The target is a DUF4325 domain-containing protein from Burkholderiales.

Target sequence, possibly a single domain: MISIARDFSLSPAARYRKEGPNSGQRFREELLYPPLAAGQKVIVNLDGAVGYGSSFLEEAFGGLIRSGLTLDELESRLTIESKLATYKNRVWRYIRSAAALARPRG

Starting minibinder: SYEDDAQELVLKINELKDKNGVPLKLTKDEVDVVFDIFANLAYAGISTKEYLKSAKTFVKERAKKGEITRKNLHQQLVKFYFEFMKKNQ

Co-folded model of the target and the binder:
């Protein structure tokens, strides 16, 4: 299980590494993508952090699709835990939106 | 509702300027975090009305003193939130 508050930051913020140390890009690249790409099941717990900007969540989770993982792989491997149901819904909305844009060609 | 209280804080901060007249104006991501703060408070059973009152005073007074600026606003809001949560545990 990955706890963003415990394992990454109490104050996740921004989209890209160049914008700050606690970015969605850094979380995705360092903690989230490696185990998922290796085929592991991953639980991400969102509780305890101050909150999440849309840029952070979209880059961290929608960015998984842009990095080459499929929606089917994420639906089978990724679980989001949050006491606030809105976080879980937002994360999956970002993932599905990214997947819709990444439709395979031919 | 906690959403109404969050919106009130957003509107209050957006009307403030720092000591040098620079608007504090929240970014979209910062607005998201303010709403998340209030959702977390409501879930924890902590008064969002009391938080709103204290947060408005905190931002206004420290912006006037030059302790809050456009550049550090996010960090200062985060610090205030965790200090408030600690006091209300």
């Amino acid at each position: 299980m990955i706890s963003i508050a415990r394992d990454f930051s109490l104050s996740p913020a921004a989209r890209y590494r160049k914008e700050g140390p606690n970015s969605g890009q850094r979380f995705r690249e360092e903690l989230l993508y490696p185990p998922l790409a290796a085929g592991q099941k991953v639980i991400v717990n969102l509780d305890g952090a101050v909150g999440y900007g849309s840029s952070f969540l979209e880059e961290a989770f929608g960015g998984l699709i842009r990095s080459g993982l499929t929606l089917d792989e994420l639906e089978s491997r990724l679980t989001i835990e949050s006491k606030l149901a809105t976080y879980k819904n937002r994360v999956w909305r970002y993932i599905r939106s990214a997947a819709a844009l990444a439709r395979p060609r031919g | 509702s906690y959403e109404d209280d969050a919106q009130e804080l957003v509107l209050k901060i957006n009307e403030l300027k720092d000591k040098n007249g620079v608007p504090l104006k929240l970014t979209k991501d910062e607005v998201d975090v303010v709403f998340d703060i209030f959702a977390n408070l409501a879930y924890a059973g902590i008064s969002t009305k009391e938080y709103l009152k204290s947060a408005k005073t905190f931002v206004k007074e420290r912006a006037k003193k030059g302790e809050i600026t456009r550049k550090n606003l996010h960090q200062q809001l985060v610090k205030f939130y965790f200090e408030f949560m600690k006091k209300n545990q």

All structures and binding effects described here come from computation, not from measurement.

What does D36N, in the binder's second helix, do? The variant ranks far lower than the starting design. D36 lies against target G51 and Y87, hydrogen-bonds to Y87 and the Y52 backbone, and forms a salt bridge with R90. Asparagine keeps the shape without the charge, and no reliable complex is predicted. Losing the salt bridge may matter in this setting.

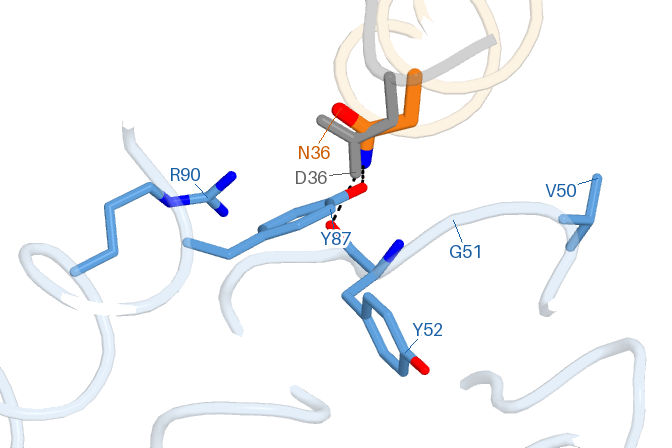
D36N near target G51, Y52, Y87 and R90, with the old side chain gray, the new one orange and target residues blue. The close-ups each come from a single predicted structure, whose polar contacts are dashed; the text goes by what most predictions agree on, which may be fewer bonds.

How does A39L fare, one turn along the helix? It is a poorer predicted binder. The small alanine rests against target L84, whereas the leucine variant has no dependable placement. There may be too little room for the larger side chain.

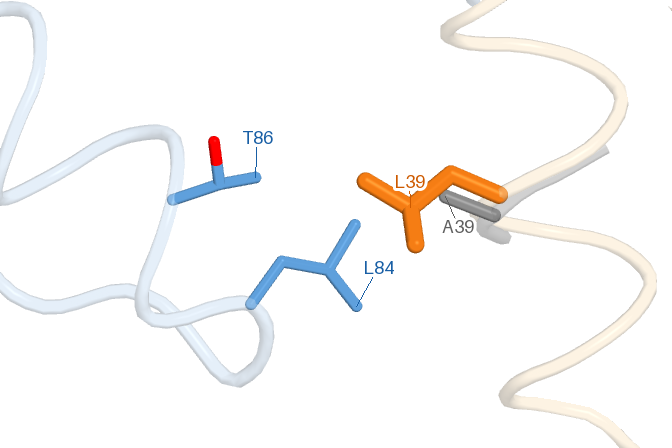
A39L beside target L84 and T86.

What about proline, with D36P? The calculation strongly disfavors it and finds no convincing binding mode. Proline cannot reproduce the aspartate's bonds to target Y52, Y87 and R90, and it probably distorts the second helix too.

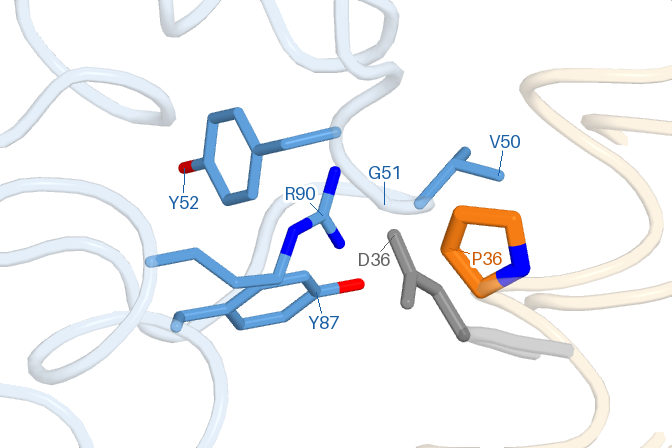
D36P with target G51, Y52, Y87 and R90.

What happens with D29L, earlier in the same helix? This variant ranks much worse. D29 sits against target G53 and S55, accepting hydrogen bonds from the S54 and S55 backbone and the S55 hydroxyl. A leucine side chain can accept none, which may be why the binder's position becomes uncertain.

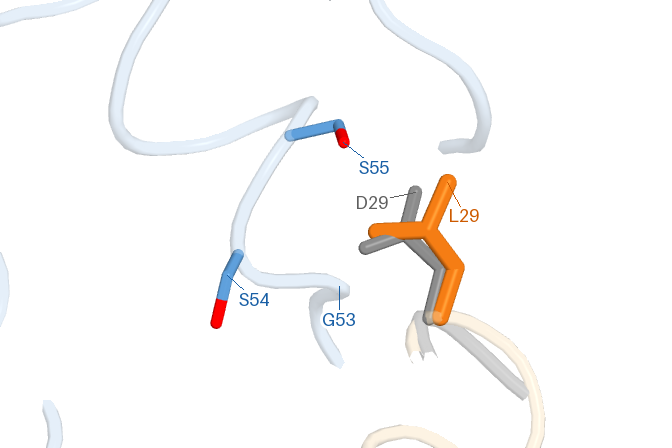
D29L laid onto the earlier design's pose, by target G53, S54 and S55.

Does lengthening a second-helix acid with D32E matter? It gives a far better predicted binder, which becomes the running best. Like the aspartate, E32 hydrogen-bonds to the backbone and side chain of target S54, but it also packs against that serine. The extra methylene plausibly lets the carboxylate reach its partners more comfortably.

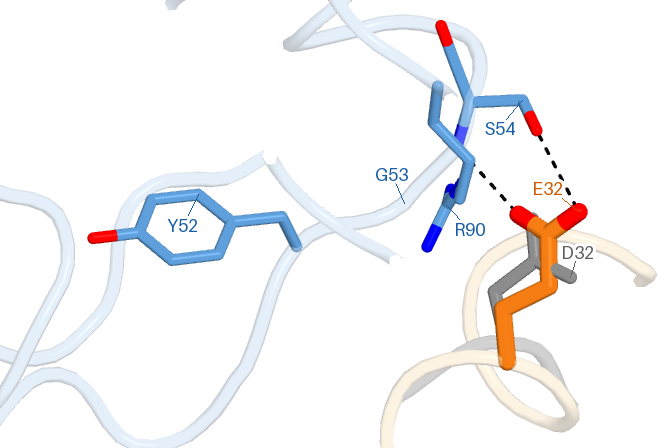
D32E with target Y52, G53, S54 and R90.

With E32 in place, what comes of D36F+F82K? The pair ranks far lower, with no trustworthy arrangement on the target. Phenylalanine cannot make the hydrogen bonds from D36 to target Y52 and Y87. In the fourth helix, lysine brings a charge to where F82 met the nonpolar target residues L10 and V50. Either mutation could be responsible, or both.

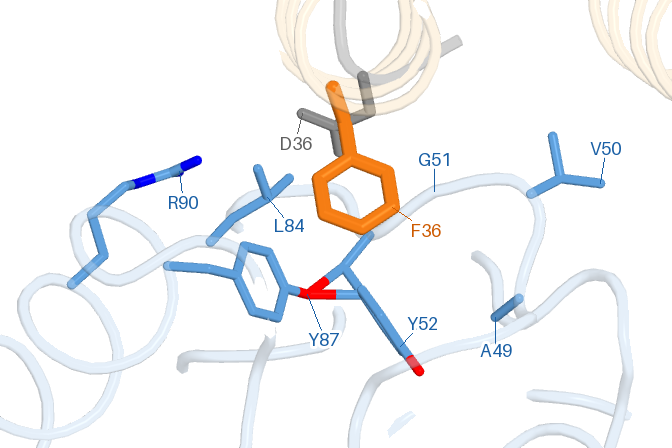
D36F from the pair, near target V50, G51, Y52 and Y87.

What is the effect of Y51F, which removes a hydroxyl from the binder's third helix? It is heavily disfavored by the calculation. Neither ring keeps steady contact with the target. Elsewhere, binder V33 shifts from target V50 to G51, binder D36 gains a hydrogen bond to the G51 backbone, and binder H74 meets target A13, while binder N40 loses its hydrogen bond to the V50 backbone. These mixed changes do not clearly explain so large a drop.

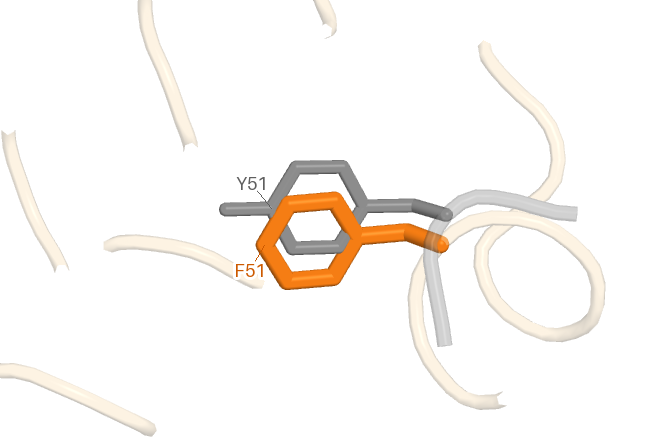
Binder Y51F, with no target residue near enough to draw.

How does F82V compare with the running best? It is a much poorer predicted binder, and its docking is unresolved. Valine is still hydrophobic, but is probably too short to cover target L10 and V50 as the phenyl ring does.

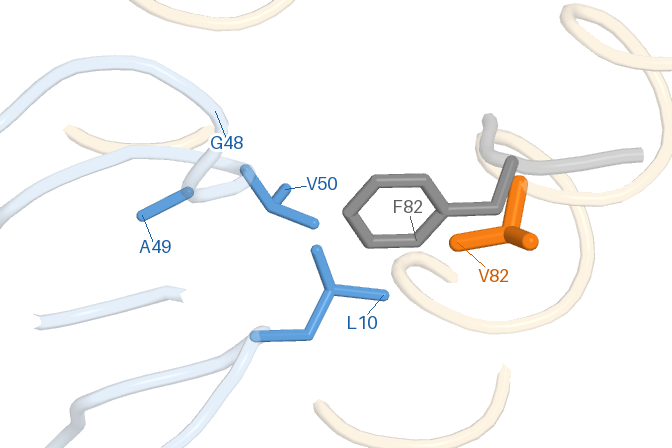
F82V facing target L10, G48, A49 and V50.

What follows from swapping acid for amide with D29N? The variant ranks far worse and cannot be placed with confidence. D29 hydrogen-bonds to the backbone of target S54 and S55. Consecutive backbone NH groups suit a carboxylate, so the likely cost is the loss of the charge and of one acceptor oxygen.

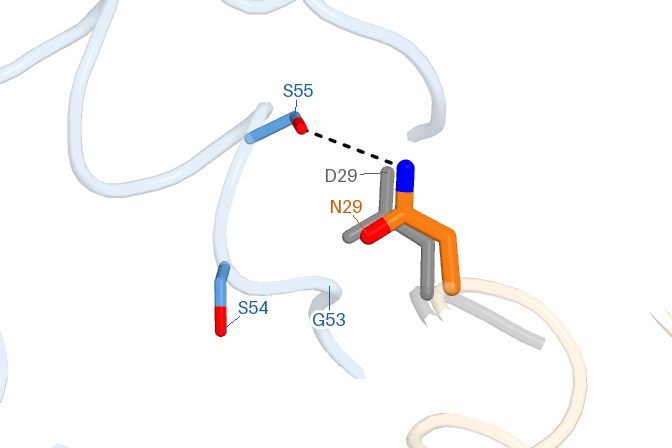
D29N next to target G53, S54 and S55.

What if V33A trims a side chain in the second helix? This ranks higher and is carried forward with E32. V33 touched target V50, whereas A33 lies against G51. Binder D36 gains a hydrogen bond to the G51 backbone and contact with target Y52. Binder N40 trades its hydrogen bond to V50 for packing, and binder D29 loses contact with target G53. The smaller residue seems to let the helix settle closer to the middle of this glycine-rich loop.

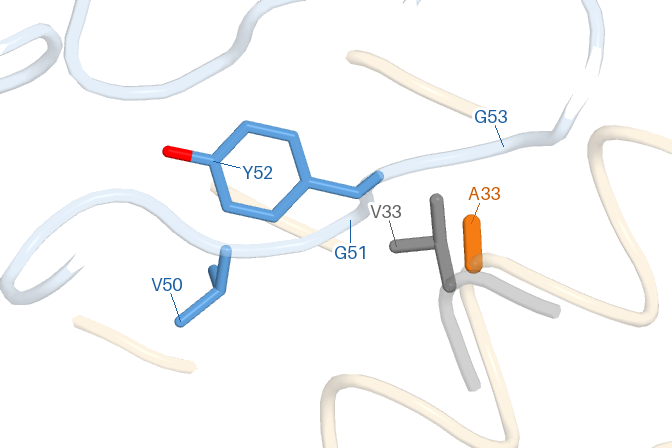
V33A along target V50, G51, Y52 and G53.

How does D36M do on this new background? The calculation disfavors it by a wide margin. Methionine nestles against target V50, Y52 and Y87, but gives up the hydrogen bonds to Y87 and the backbone of G51 and Y52. Binder D29 regains target G53, while binder N40 and H74 lose target V50 and S11, respectively. Nonpolar contact appears to be a poor substitute for satisfying the loop's backbone.

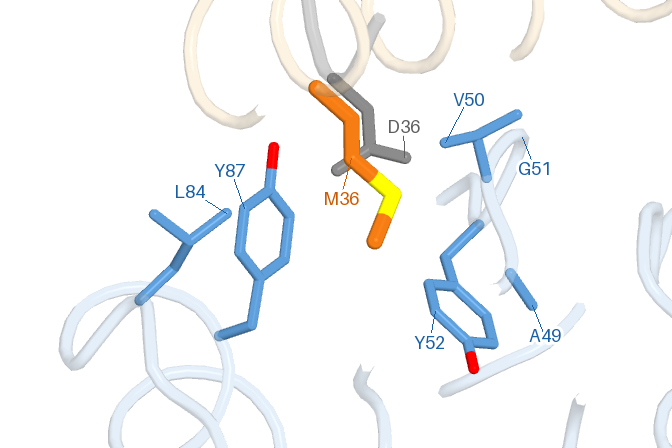
D36M among target V50, G51, Y52 and Y87.

Where does E32Q land? It ranks much lower, with no well-defined complex. In the running best, E32 touches target G53 and S54 and hydrogen-bonds to the serine's backbone and hydroxyl. Glutamine has about the same reach, which suggests that charge matters here as well as length.

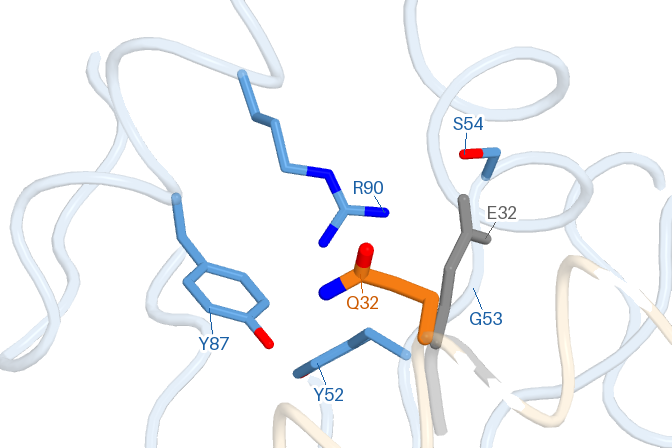
E32Q overlaid on the earlier design's pose, near target G53, S54 and R90.

And D36F by itself? It is a far poorer predicted binder. Like methionine, the ring contacts target V50, Y52 and Y87 without the aspartate's hydrogen bonds. Binder D29 adds a hydrogen bond to target S54, and binder H74 leaves target S11. The result again points to a need for a polar group at binder position 36.

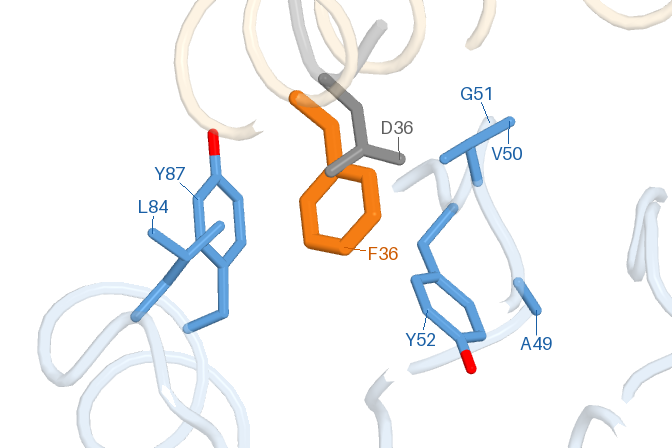
D36F among target V50, G51, Y52 and Y87.

What does the combination D36N+A39L give? It ranks far worse than the running best, and no bound position stands out. It neutralizes the acid that bonds to target G51, Y52 and Y87, and enlarges an alanine that only grazes target L84. Each mutation was disfavored alone in the starting design, but their shares here cannot be separated.

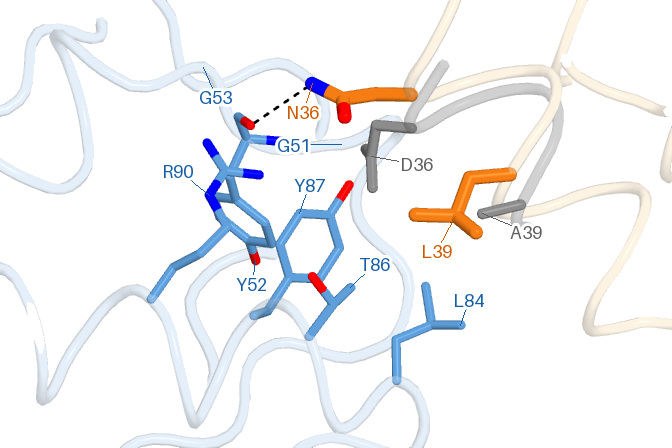
D36N+A39L with target G51, Y52, L84 and Y87.

How is F82Q received in the fourth helix? It is strongly disfavored by the calculation, leaving the binding geometry in doubt. A polar amide is probably a poor match for target L10 and V50, which F82 covers. Together with the valine result, this suggests that the position needs both bulk and hydrophobicity.

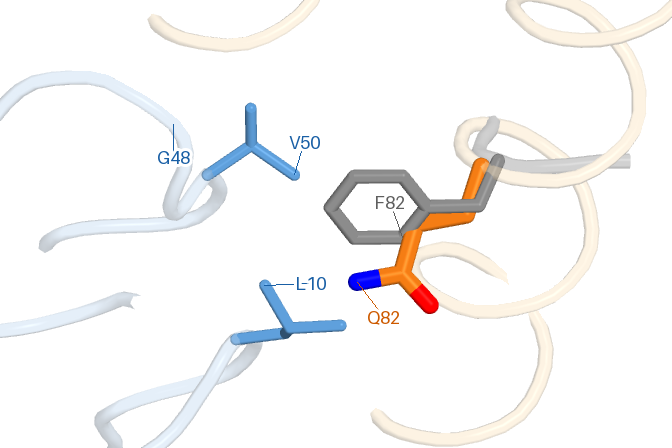
F82Q laid onto the earlier design's pose, by target L10, G48 and V50.

What about D36N+N40V, on neighboring turns of the second helix? The pair is a better predicted binder and joins E32 and A33 in the running best. N36 keeps the hydrogen bonds to the backbone of target G51 and Y52 and still touches Y87, though it no longer bonds to it. V40 lies against target V50, as N40 did, and binder H74 loses contact with target S11.

Valine may be the more suitable partner for the nonpolar V50, but N40V is never tested alone, so the gain belongs to the pair. Since both earlier variants with D36N ranked far lower, the amide's value seems to depend on its surroundings.

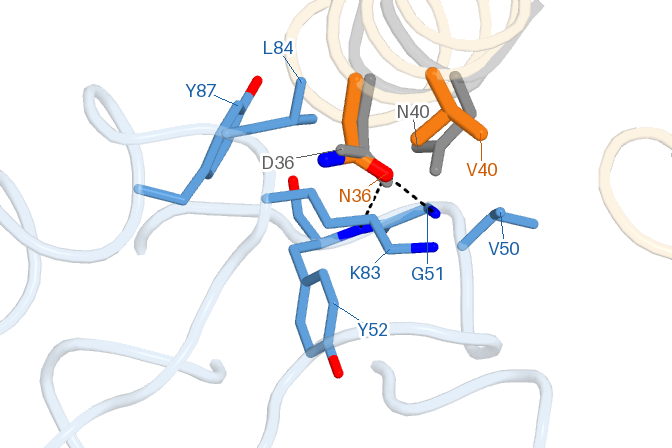
D36N+N40V with target V50, G51, Y52 and Y87.

What results from D29A+V78T, spanning the second and fourth helices? The variant ranks far lower and yields no reliable complex. Alanine removes the carboxylate that bonds to target S54 and S55, while threonine puts a hydroxyl where V78 meets target S11 and V50. Earlier results make D29A a likely cause, though V78T may contribute.

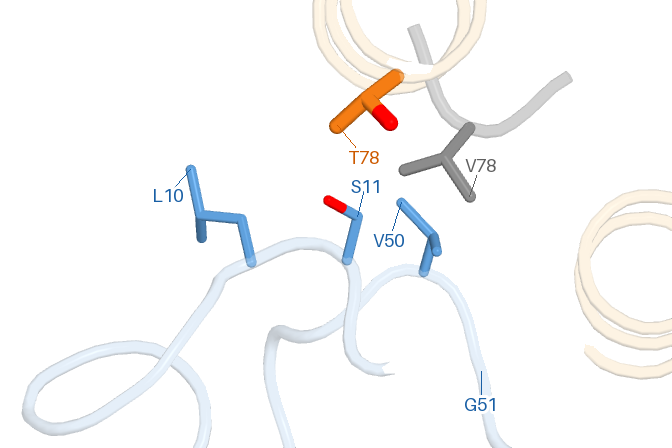
V78T from the pair, near target L10, S11, V50 and G51.

Does F35L, in the second helix, make a difference? It ranks about the same, and the running best keeps F35. Both phenylalanine and leucine only brush target Y87, consistent with a position at the edge of the interface.

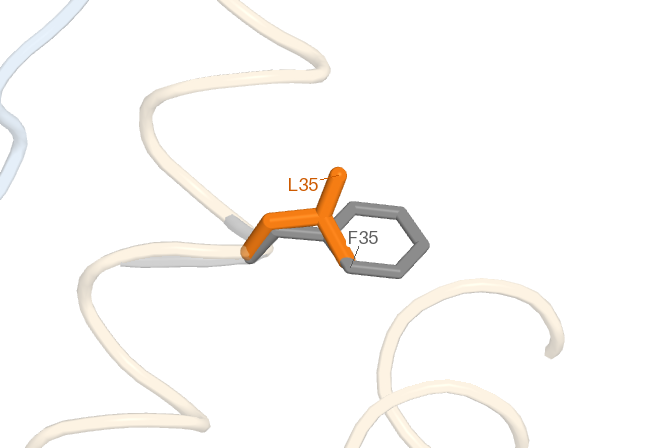
Binder F35L, with no target residue close enough to be shown.

The best design overall carries D32E+V33A+D36N+N40V. It is a far better predicted binder than the start, and its interface is modelled with confidence.

Final sequence: SYEDDAQELVLKINELKDKNGVPLKLTKDEVEAVFNIFAVLAYAGISTKEYLKSAKTFVKERAKKGEITRKNLHQQLVKFYFEFMKKNQ

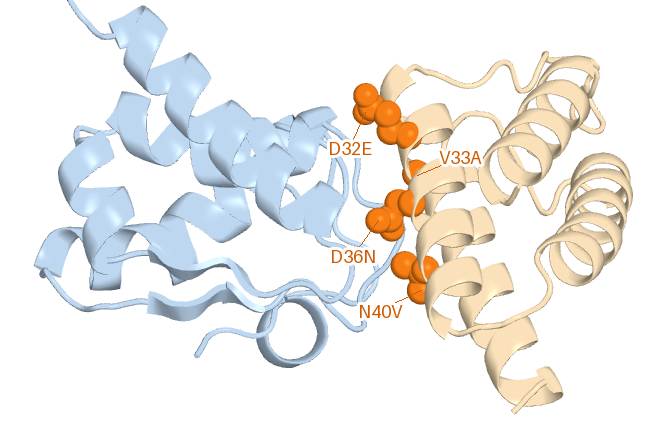
The whole final complex, with the target pale blue, the binder pale orange and side chains that differ from the start as orange spheres.

The predictions favor a binder that offers hydrogen bonds to the target's backbone from G51 to S55 and surrounds target V50 with nonpolar side chains. Facing target S54 and S55, they prefer two acids, aspartate at binder position 29 and the longer glutamate at 32. Against target G51, they prefer a small alanine at 33. Position 36 calls for a short polar side chain that bonds to the backbone of target G51 and Y52: aspartate, or asparagine in the design that also has V40.

Binder I37, V40, V78, Y81 and F82 gather around target V50, with the large F82 ring also reaching target L10. Binder H74 touches target A13 and bonds to the G51 backbone, and binder Y43 rests on target K83 and L84, although I37, Y43, H74 and Y81 are never varied. On the binder, the calculations argue against neutralizing 29 or 32, placing proline or a bulky hydrophobe at 36, enlarging 39 to leucine, making 82 small or polar, and removing the hydroxyl of Y51, even though it has no steady contact with the target.